# Shaping a minibinder against a CarD family regulator

The target is a CarD family transcriptional regulator from Bacillaceae, possibly a single domain of the full protein.

Target sequence: MFEVGDKIFYPMYGAGIVEAIEEKEILGETQLYYILNMPFRDIQVMIPKGKTENLKIREVSDASTMDQVLTSFNEEVEVEEPSANRNQRYRDNMNKLKTGDIHNHVEVIRELVALNKKRPLGTDDKKLLENAQQFLISEIVLTKDVELDQATVILKEAIKH

Starting binder, 82 residues long: SSFYYDRFGLDEENVRLLAALLGISEEEVRRLTISELALALARFARESGQVNVTFEFQSADDDDDPSVKIVIDGDAIHITFR

Predicted complex (target, then binder):
Amino acid sequence: MFEVGDKIFYPMYGAGIVEAIEEKEILGETQLYYILNMPFRDIQVMIPKGKTENLKIREVSDASTMDQVLTSFNEEVEVEEPSANRNQRYRDNMNKLKTGDIHNHVEVIRELVALNKKRPLGTDDKKLLENAQQFLISEIVLTKDVELDQATVILKEAIKH
Amino acid sequence: SSFYYDRFGLDEENVRLLAALLGISEEEVRRLTISELALALARFARESGQVNVTFEFQSADDDDDPSVKIVIDGDAIHITFR
């Protein structure tokens, strides 16, 4: 259960803030909705109060967890030969992002950055990497209470080792 | 940060289509806020048994608001203003 002002992560959309809890009427039924402000995407989201668990919405990571996540980019990454099935690799990475788990976001970023060093990523993998980075950047902003440009630099520096 | 609830100018073709889709008058469509429009579209999608529906609208008569995109994704309603 979330309150107004809570900092949350919405899988596949990024970090945001519970701006309001409002009563809305649909088909003669009245329900409470969370109104989420996703400031980094210029998106507003309305979600029925009882559906946040089904959507896997969570609070953003605390600062200690975020620091651990950022430090994990220093670990050596062994990039196995690209899967013989590029479609399977794409699906596995997409499924990792769909979990909303911050450690899975790191795994996707680490793998795709390492592959990109060996040869240019295809269009789908480029977009996956961009999305994974934006999800993590948005979470850094809210966890560390920094500006978007600062969060972007923090992530870029972490990825460089 | 509450700009998503402002009125949005729709071109006449979209007004006509939305009126037919939602079963309300064109005048009623013109009076909807973006939030009210999104809720009405969510109702339509639910009644139609659709889980994922995207509506995208252009403002041909108002270049200051070139588009709004409303995505109904299960129980969630996403409003993007471009």
């Amino acid at each position: 259960m979330f309150e107004v002002g809570d900092k949350i992560f919405y899988p596949m959309y990024g970090a945001g803030i519970v701006e309001a809890i409002e009563e809305k009427e649909i088909l003669g039924e009245t329900q409470l909705y969370y109104i989420l402000n996703m400031p980094f995407r210029d998106i507003q989201v309305m979600i029925p109060k009882g559906k946040t668990e089904n959507l896997k919405i969570r609070e953003v990571s605390d600062a200690s967890t975020m620091d651990q996540v950022l430090t994990s980019f220093n670990e050596e990454v062994e990039v196995e030969e690209p899967s013989a099935n590029r479609n399977q690799r794409y699906r596995d990475n997409m499924n990792k992002l769909k979990t909303g788990d911050i450690h899975n976001h790191v795994e996707v970023i680490r793998e795709l950055v390492a592959l990109n060093k060996k040869r240019p990523l295809g269009t789908d993998d480029k977009k996956l990497l961009e999305n994974a980075q934006q999800f993590l950047i948005s979470e850094i902003v809210l966890t560390k209470d920094v500006e978007l440009d600062q969060a972007t630099v923090i992530l870029k520096e972490a990825i460089k080792h | 940060s509450s700009f998503y609830y402002d009125r949005f100018g729709l071109d006449e073709e979209n007004v006509r289509l939305l009126a037919a889709l939602l079963g309300i008058s064109e005048e009623e469509v013109r009076r909807l806020t973006i939030s009210e429009l999104a809720l009405a579209l969510a109702r339509f999608a639910r009644e139609s048994g659709q889980v994922n529906v995207t509506f995208e609208f252009q403002s041909a008569d108002d270049d200051d608001d070139p588009s709004v995109k409303i995505v109904i994704d299960g129980d969630a309603i996403h409003i993007t203003f471009r």

The site lies mostly on target strands, including Y10, Y13, E22, K24, I26, E29, Y33 and D42 through P48, with loop residue L27 and helical K51 and L55 alongside. Every structure and outcome here is computed, so the effects are plausible predictions that no experiment has checked.

Each round applies swaps to the reference, meaning the best design so far. Swaps always name binder residues.

## Round 1: A38K

The predicted effect of A38K on target engagement is a large reduction. The alanine, in binder helix 3, only grazes target M46, and with lysine the model cannot place the binder confidently. A long, charged side chain may not fit here.

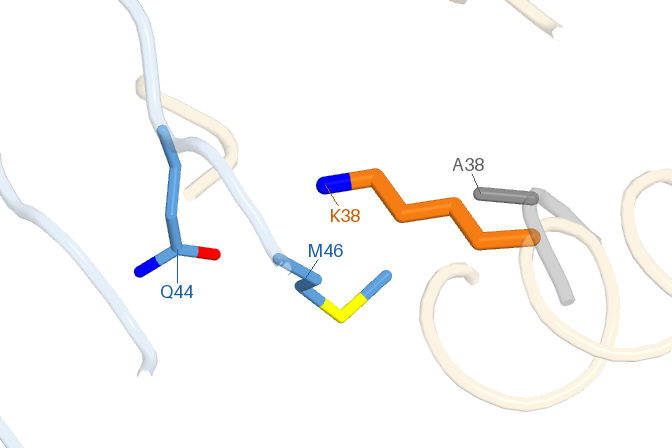
A38K near target Q44 and M46, overlaid on the earlier pose, with the old side chain gray, the new one orange and target residues blue. Only one of the repeated predictions is pictured each time, with dashes for its possible hydrogen bonds; the text counts only contacts that most of the models share.

## Round 2: L39I, I77L and H78D

The binder takes on L39I, I77L and H78D, and predicted binding is badly impaired. In the reference, binder L39 rests on target K24, I26 and M46, while binder I77 pairs backbones with M46. Binder H78 hydrogen-bonds to target Y10 and lies against Y10, Y13, I43 and V45. Aspartate seems ill suited to that largely nonpolar patch, but no reliable pose emerges and the swaps cannot be separated.

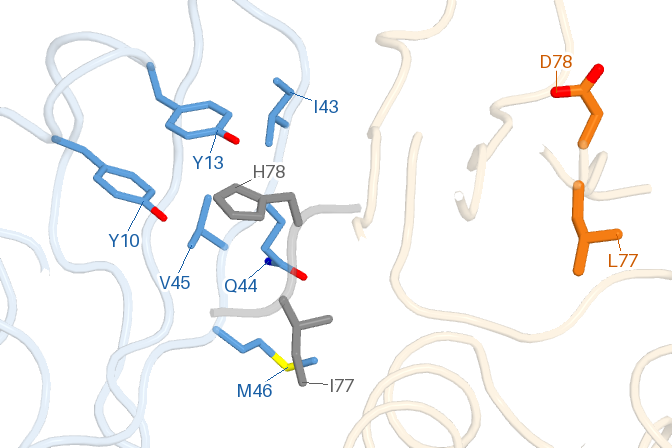
H78D and I77L, overlaid on the earlier pose, near target Y10, Y13 and I43 through M46.

## Round 3: S35N, D75E and T80A

Given S35N, D75E and T80A, the model expects essentially unaltered binding. Binder N35 reaches further than serine, hydrogen-bonding to target Q44 and packing against M46. Binder E75 keeps aspartate's contacts with target P48 and K51, and position 80 stays peripheral. The added contacts bring no net gain, so the reference stands.

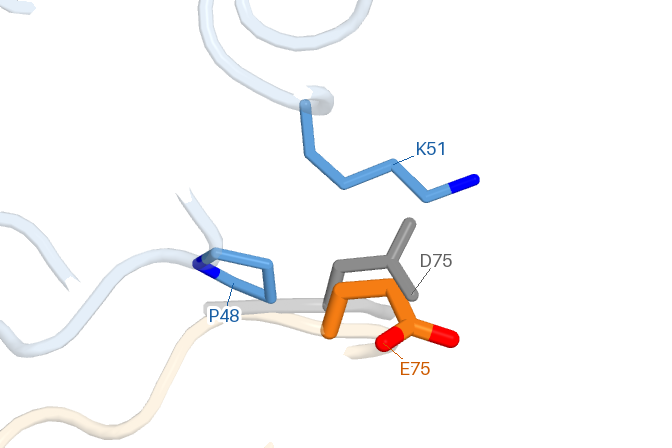
D75E beside target P48 and K51.

## Round 4: L39Q, H78W and I79F

With L39Q, H78W and I79F, engagement will likely be severely impaired. The binding arrangement becomes uncertain. Glutamine puts a polar group into a hydrophobic contact, and the larger rings may crowd binder strand 3, where I79 pairs backbones with target Q44.

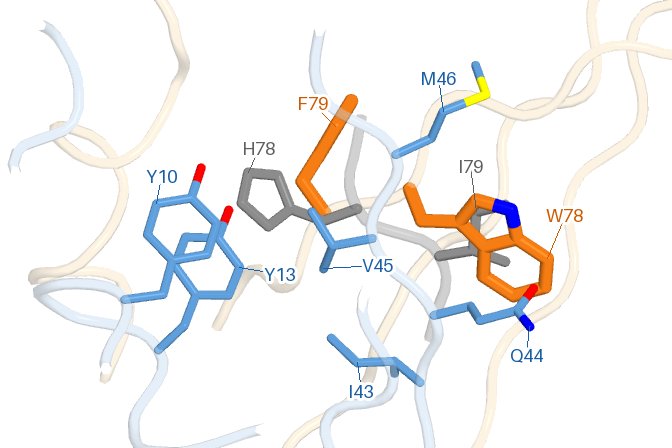
H78W and I79F near target Y10, Y13 and I43 through M46.

## Round 5: S35Y, L39M and H78W

For S35Y, L39M and H78W, predicted engagement is far below the reference. Again there is no trustworthy pose. Methionine keeps binder position 39 hydrophobic, so suspicion falls on the recurring tryptophan, although tyrosine also adds bulk near target K24 and M46.

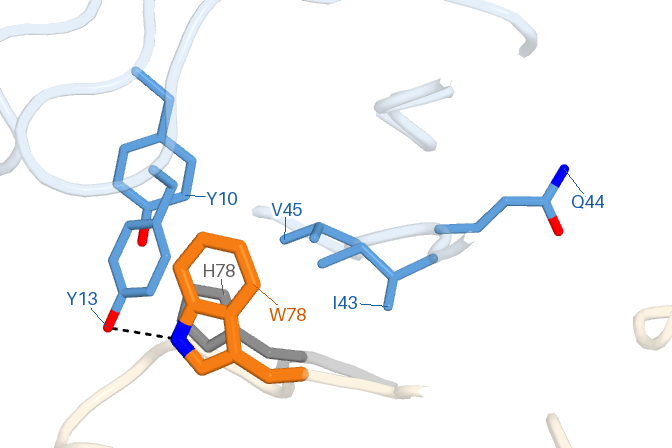
H78W near target Y10, Y13 and I43 through V45.

## Round 6: A38G, H78N and F81M

Introducing A38G, H78N and F81M greatly weakens predicted binding. The model settles on no clear arrangement. Binder A38 and F81 only brush the target, whereas H78 has substantial contacts that ringless asparagine may fail to reproduce. Glycine could also destabilize helix 3.

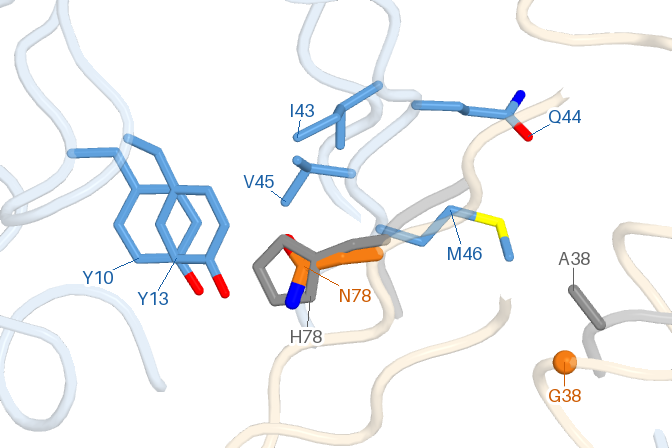
H78N and A38G near target Y10, Y13 and I43 through M46.

## Round 7: R46L

Given R46L, the model expects diminished binding. The binder's arginine merely skims target I26 and L27, yet the leucine variant has no dependable pose. Those faint contacts do not explain the loss.

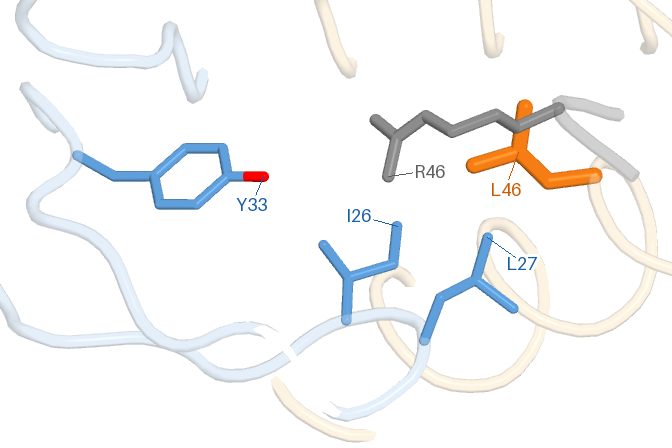
R46L near target I26, L27 and Y33.

## Round 8: S1D

If the binder takes on S1D, engagement will likely be preserved. Neither residue makes steady target contact from the tip of the chain. Binder Y4 leaves target Q44 at no apparent cost, and the reference is kept.

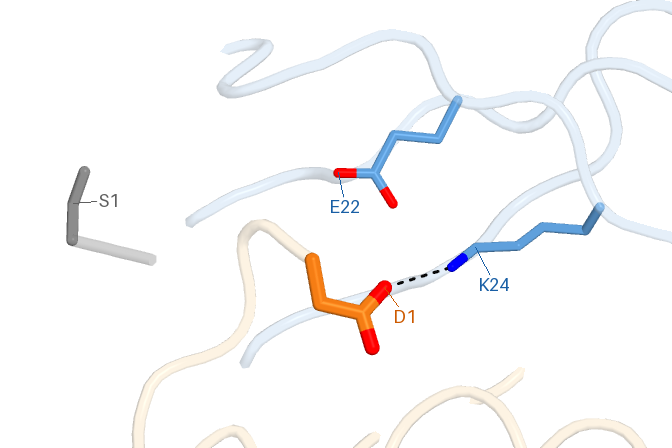
S1D near target E22 and K24, with the old binder overlaid on the new pose.

## Round 9: Y4M, I79H and T80H

The predicted effect of Y4M, I79H and T80H is a steep drop in engagement. Binder Y4 and I79 both meet target Q44 in the reference, but the variant cannot be positioned reliably. Replacing two strand-favoring, beta-branched residues with histidines may disturb the backbone pairing.

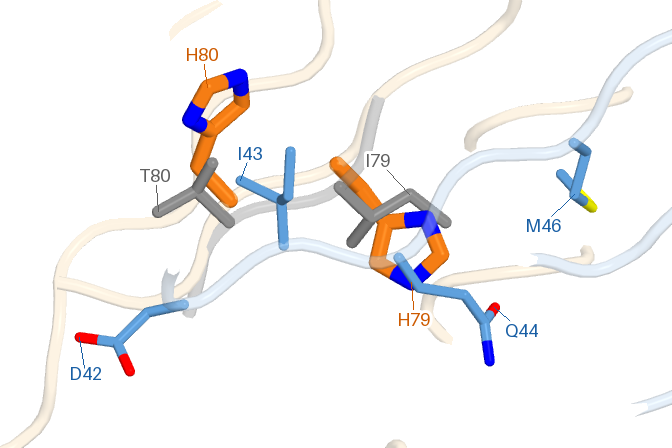
I79H and T80H near target D42, I43, Q44 and M46.

## Round 10: R46Q, D75A and F81Y

Changing the binder by R46Q, D75A and F81Y has no net effect on predicted binding. Binder Q46 makes no lasting contact, and Y81 stays marginal. Binder A75 still meets target P48 and K51, suggesting that the negative charge is dispensable. The reference is unchanged.

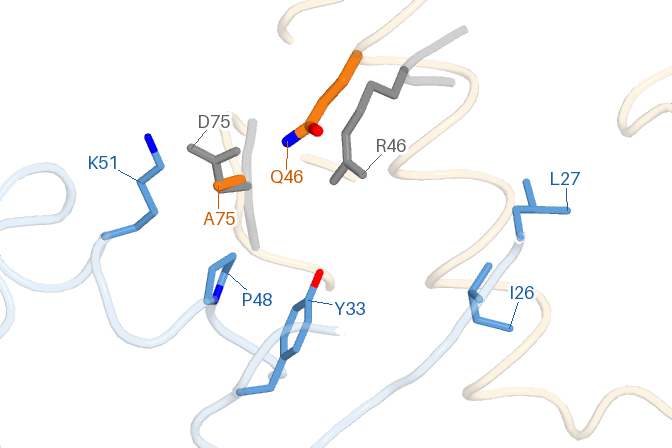
D75A and R46Q near target I26, L27, Y33, P48 and K51.

## Round 11: A76M

Given A76M, weaker binding is expected. This alanine in binder strand 3 lightly touches target Y10, V45, M46, I47 and L55. That looks like a hydrophobic pocket to fill, but methionine yields no convincing pose, perhaps because space is tight.

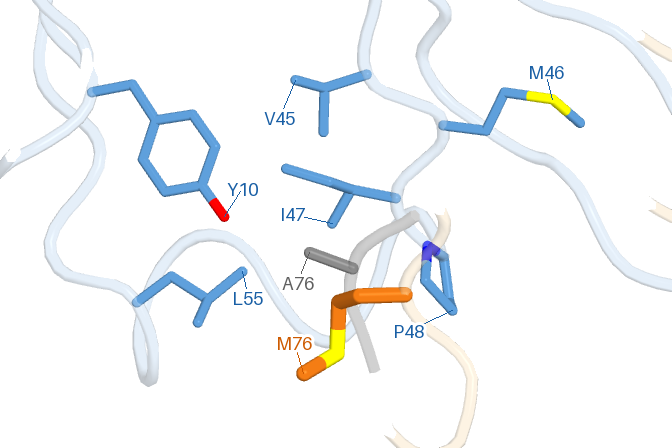
A76M among target Y10, V45 through P48 and L55.

## Round 12: A42F

With A42F, engagement will likely be enhanced. Alanine makes no steady contact from binder helix 3, whereas phenylalanine reaches target I26, plausibly burying more hydrophobic surface. Binder Y4 also trades packing on target Q44 for M46 and hydrogen-bonds to E22 and K24, while binder L39 and R43 lose some packing. This becomes the reference.

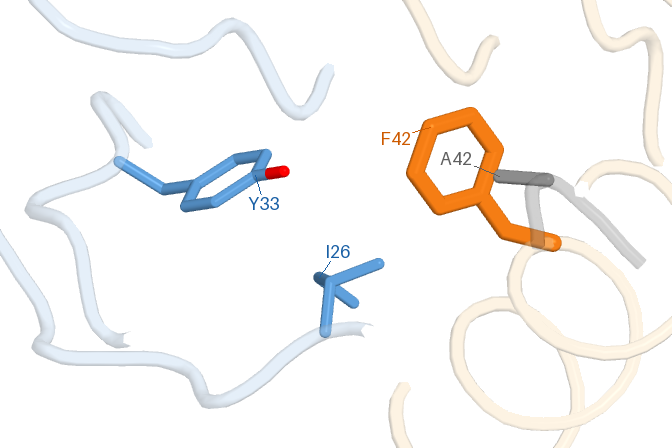
A42F beside target I26 and Y33.

## Round 13: R43V, E47R and I77V

For R43V, E47R and I77V, predicted engagement improves on the reference. Binder position 43 exchanges a hydrogen bond to the backbone of target E25 for nonpolar packing on I26 and L27. Binder E47 only rests against target L27, but R47 hydrogen-bonds to its backbone and forms a salt bridge with target E29. Binder V77 keeps the pairing with target M46.

Binder F42 leaves target I26, while binder L39 gains target Y33 and M46. The charge reversal is an attractive explanation, though it is not isolated. All three swaps carry forward.

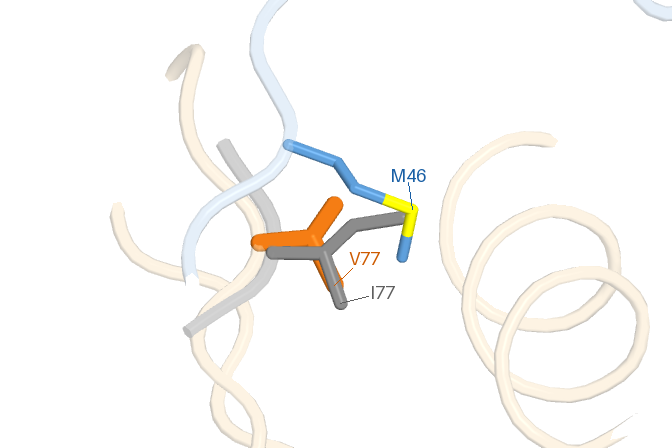
I77V beside target M46.

## Round 14: F3D, Y5G and D73N

The binder takes on F3D, Y5G and D73N, with little change in predicted binding. Binder position 5 loses its hydrogen bond and packing with target E22, position 3 loses a faint contact, and position 73 still skims target Y13. A new hydrogen bond from binder S35 to target Q44 may compensate. The reference stays.

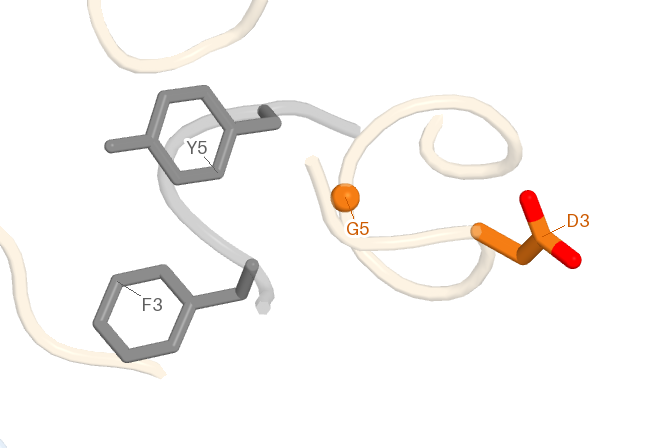
Y5G and F3D, with the old binder overlaid on the new pose and no target residue close enough to draw.

## Round 15: D75I

Given D75I, the model expects greatly diminished binding. The aspartate lies against target K51 and L55, and isoleucine leaves the pose unresolved. Since glutamate and alanine were tolerated in earlier combinations, a beta-branched side chain in this binder loop is a likelier problem than lost charge.

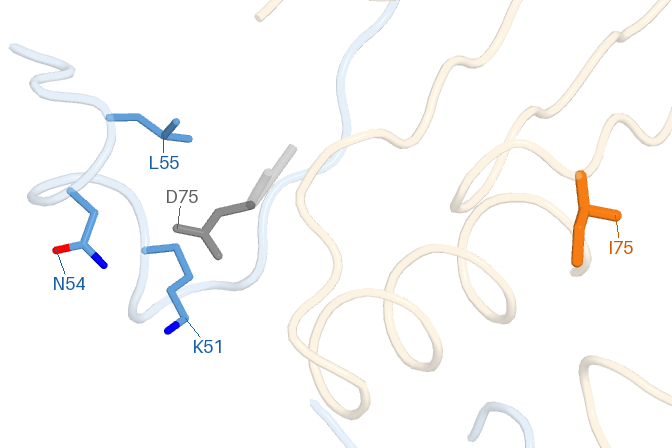
D75I, overlaid on the earlier pose, near target K51, N54 and L55.

## Round 16: Y4I, R46Q and I79V

With Y4I, R46Q and I79V, engagement will likely be enhanced. Binder R46 now sits near target K51, so neutral glutamine removes a probable repulsion. Binder I4 keeps target Q44 but loses I35, and binder V79 keeps its backbone bond to target Q44 but loses M46. Charge relief could explain the gain, though none of the swaps is tested alone. All three join the reference.

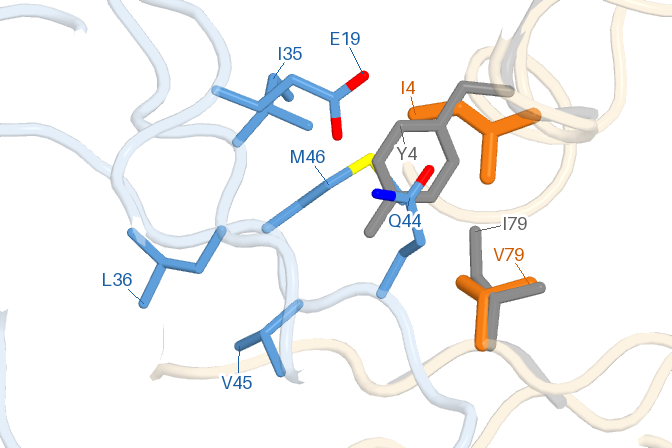
Y4I and I79V near target E19, I35, L36 and Q44 through M46.

## Round 17: A40W, F42L and D73I

Predicted engagement falls sharply with A40W, F42L and D73I. Binder W40 adds target I26 to alanine's contact with L27, and binder E36 gains a salt bridge to target K24. However, binder L42 keeps only target P48, where phenylalanine also covers Y33, and binder residues 2 through 4 release target Q44. Position 73 remains marginal. The losses apparently outweigh the gains.

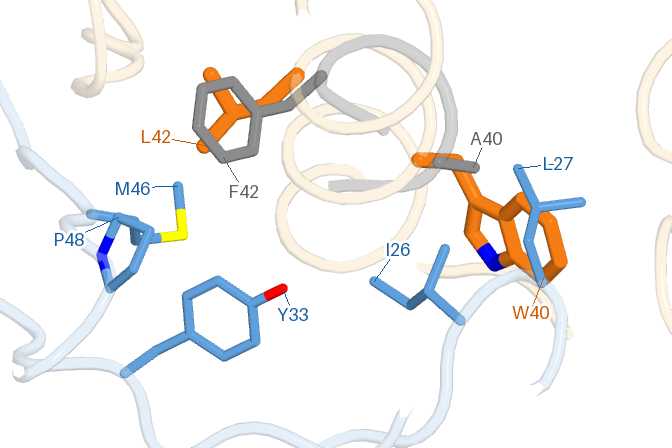
A40W and F42L near target I26, L27, Y33, M46 and P48.

## Round 18: S2A, S35A and R47P

Introducing S2A, S35A and R47P severely impairs predicted binding. Binder A2 cannot make serine's hydrogen bond to target Q44, and binder A35 only grazes target M46. Proline removes the links to target L27 and E29 and may distort binder helix 3, while binder F42 loses target Y33. Any of these could contribute.

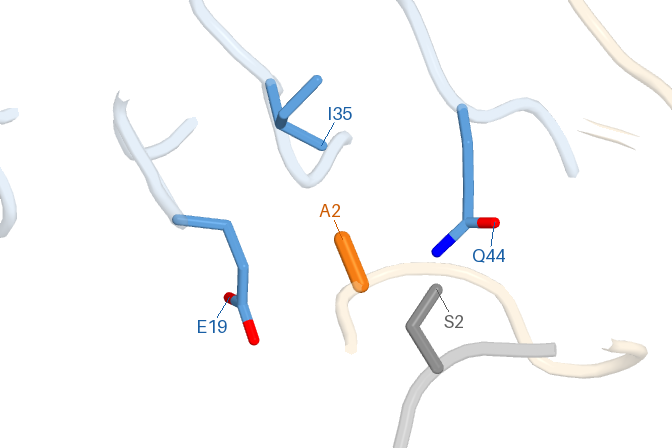
S2A near target E19, I35 and Q44.

## The final design

The best design comes from round 16 and carries Y4I, A42F, R43V, R46Q, E47R, I77V and I79V. It has a confidently modelled interface and is predicted to bind far better than the start.

Final sequence: SSFIYDRFGLDEENVRLLAALLGISEEEVRRLTISELALALFVFAQRSGQVNVTFEFQSADDDDDPSVKIVIDGDAVHVTFR

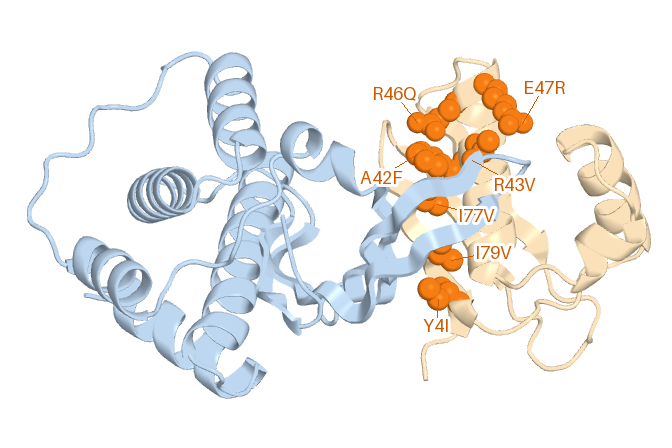
The final complex, with the target pale blue, the binder pale orange and side chains that differ from the start as orange spheres.

## What this target wants from a binder

The predictions favor a binder strand paired with target Q44 and M46, with valine serving well at binder positions 77 and 79. Between them, H78 meets target Y10, Y13 and V45. Every design replacing it fares much worse, though always with other swaps present.

On binder helix 3, they favor leucine at 39, phenylalanine at 42 and valine at 43, together covering target I26, L27, Y33, M46 and P48. Arginine at binder position 47 complements target E29, and neutral glutamine at 46 avoids a like charge near target K51. The binder's N-terminal loop adds contacts with target Q44 and E22 but appears more forgiving.

The predictions argue against lysine at binder position 38, leucine at 46, isoleucine at 75 and methionine at 76. Less directly, they disfavor rings at 79, proline at 47 and shrinking F42.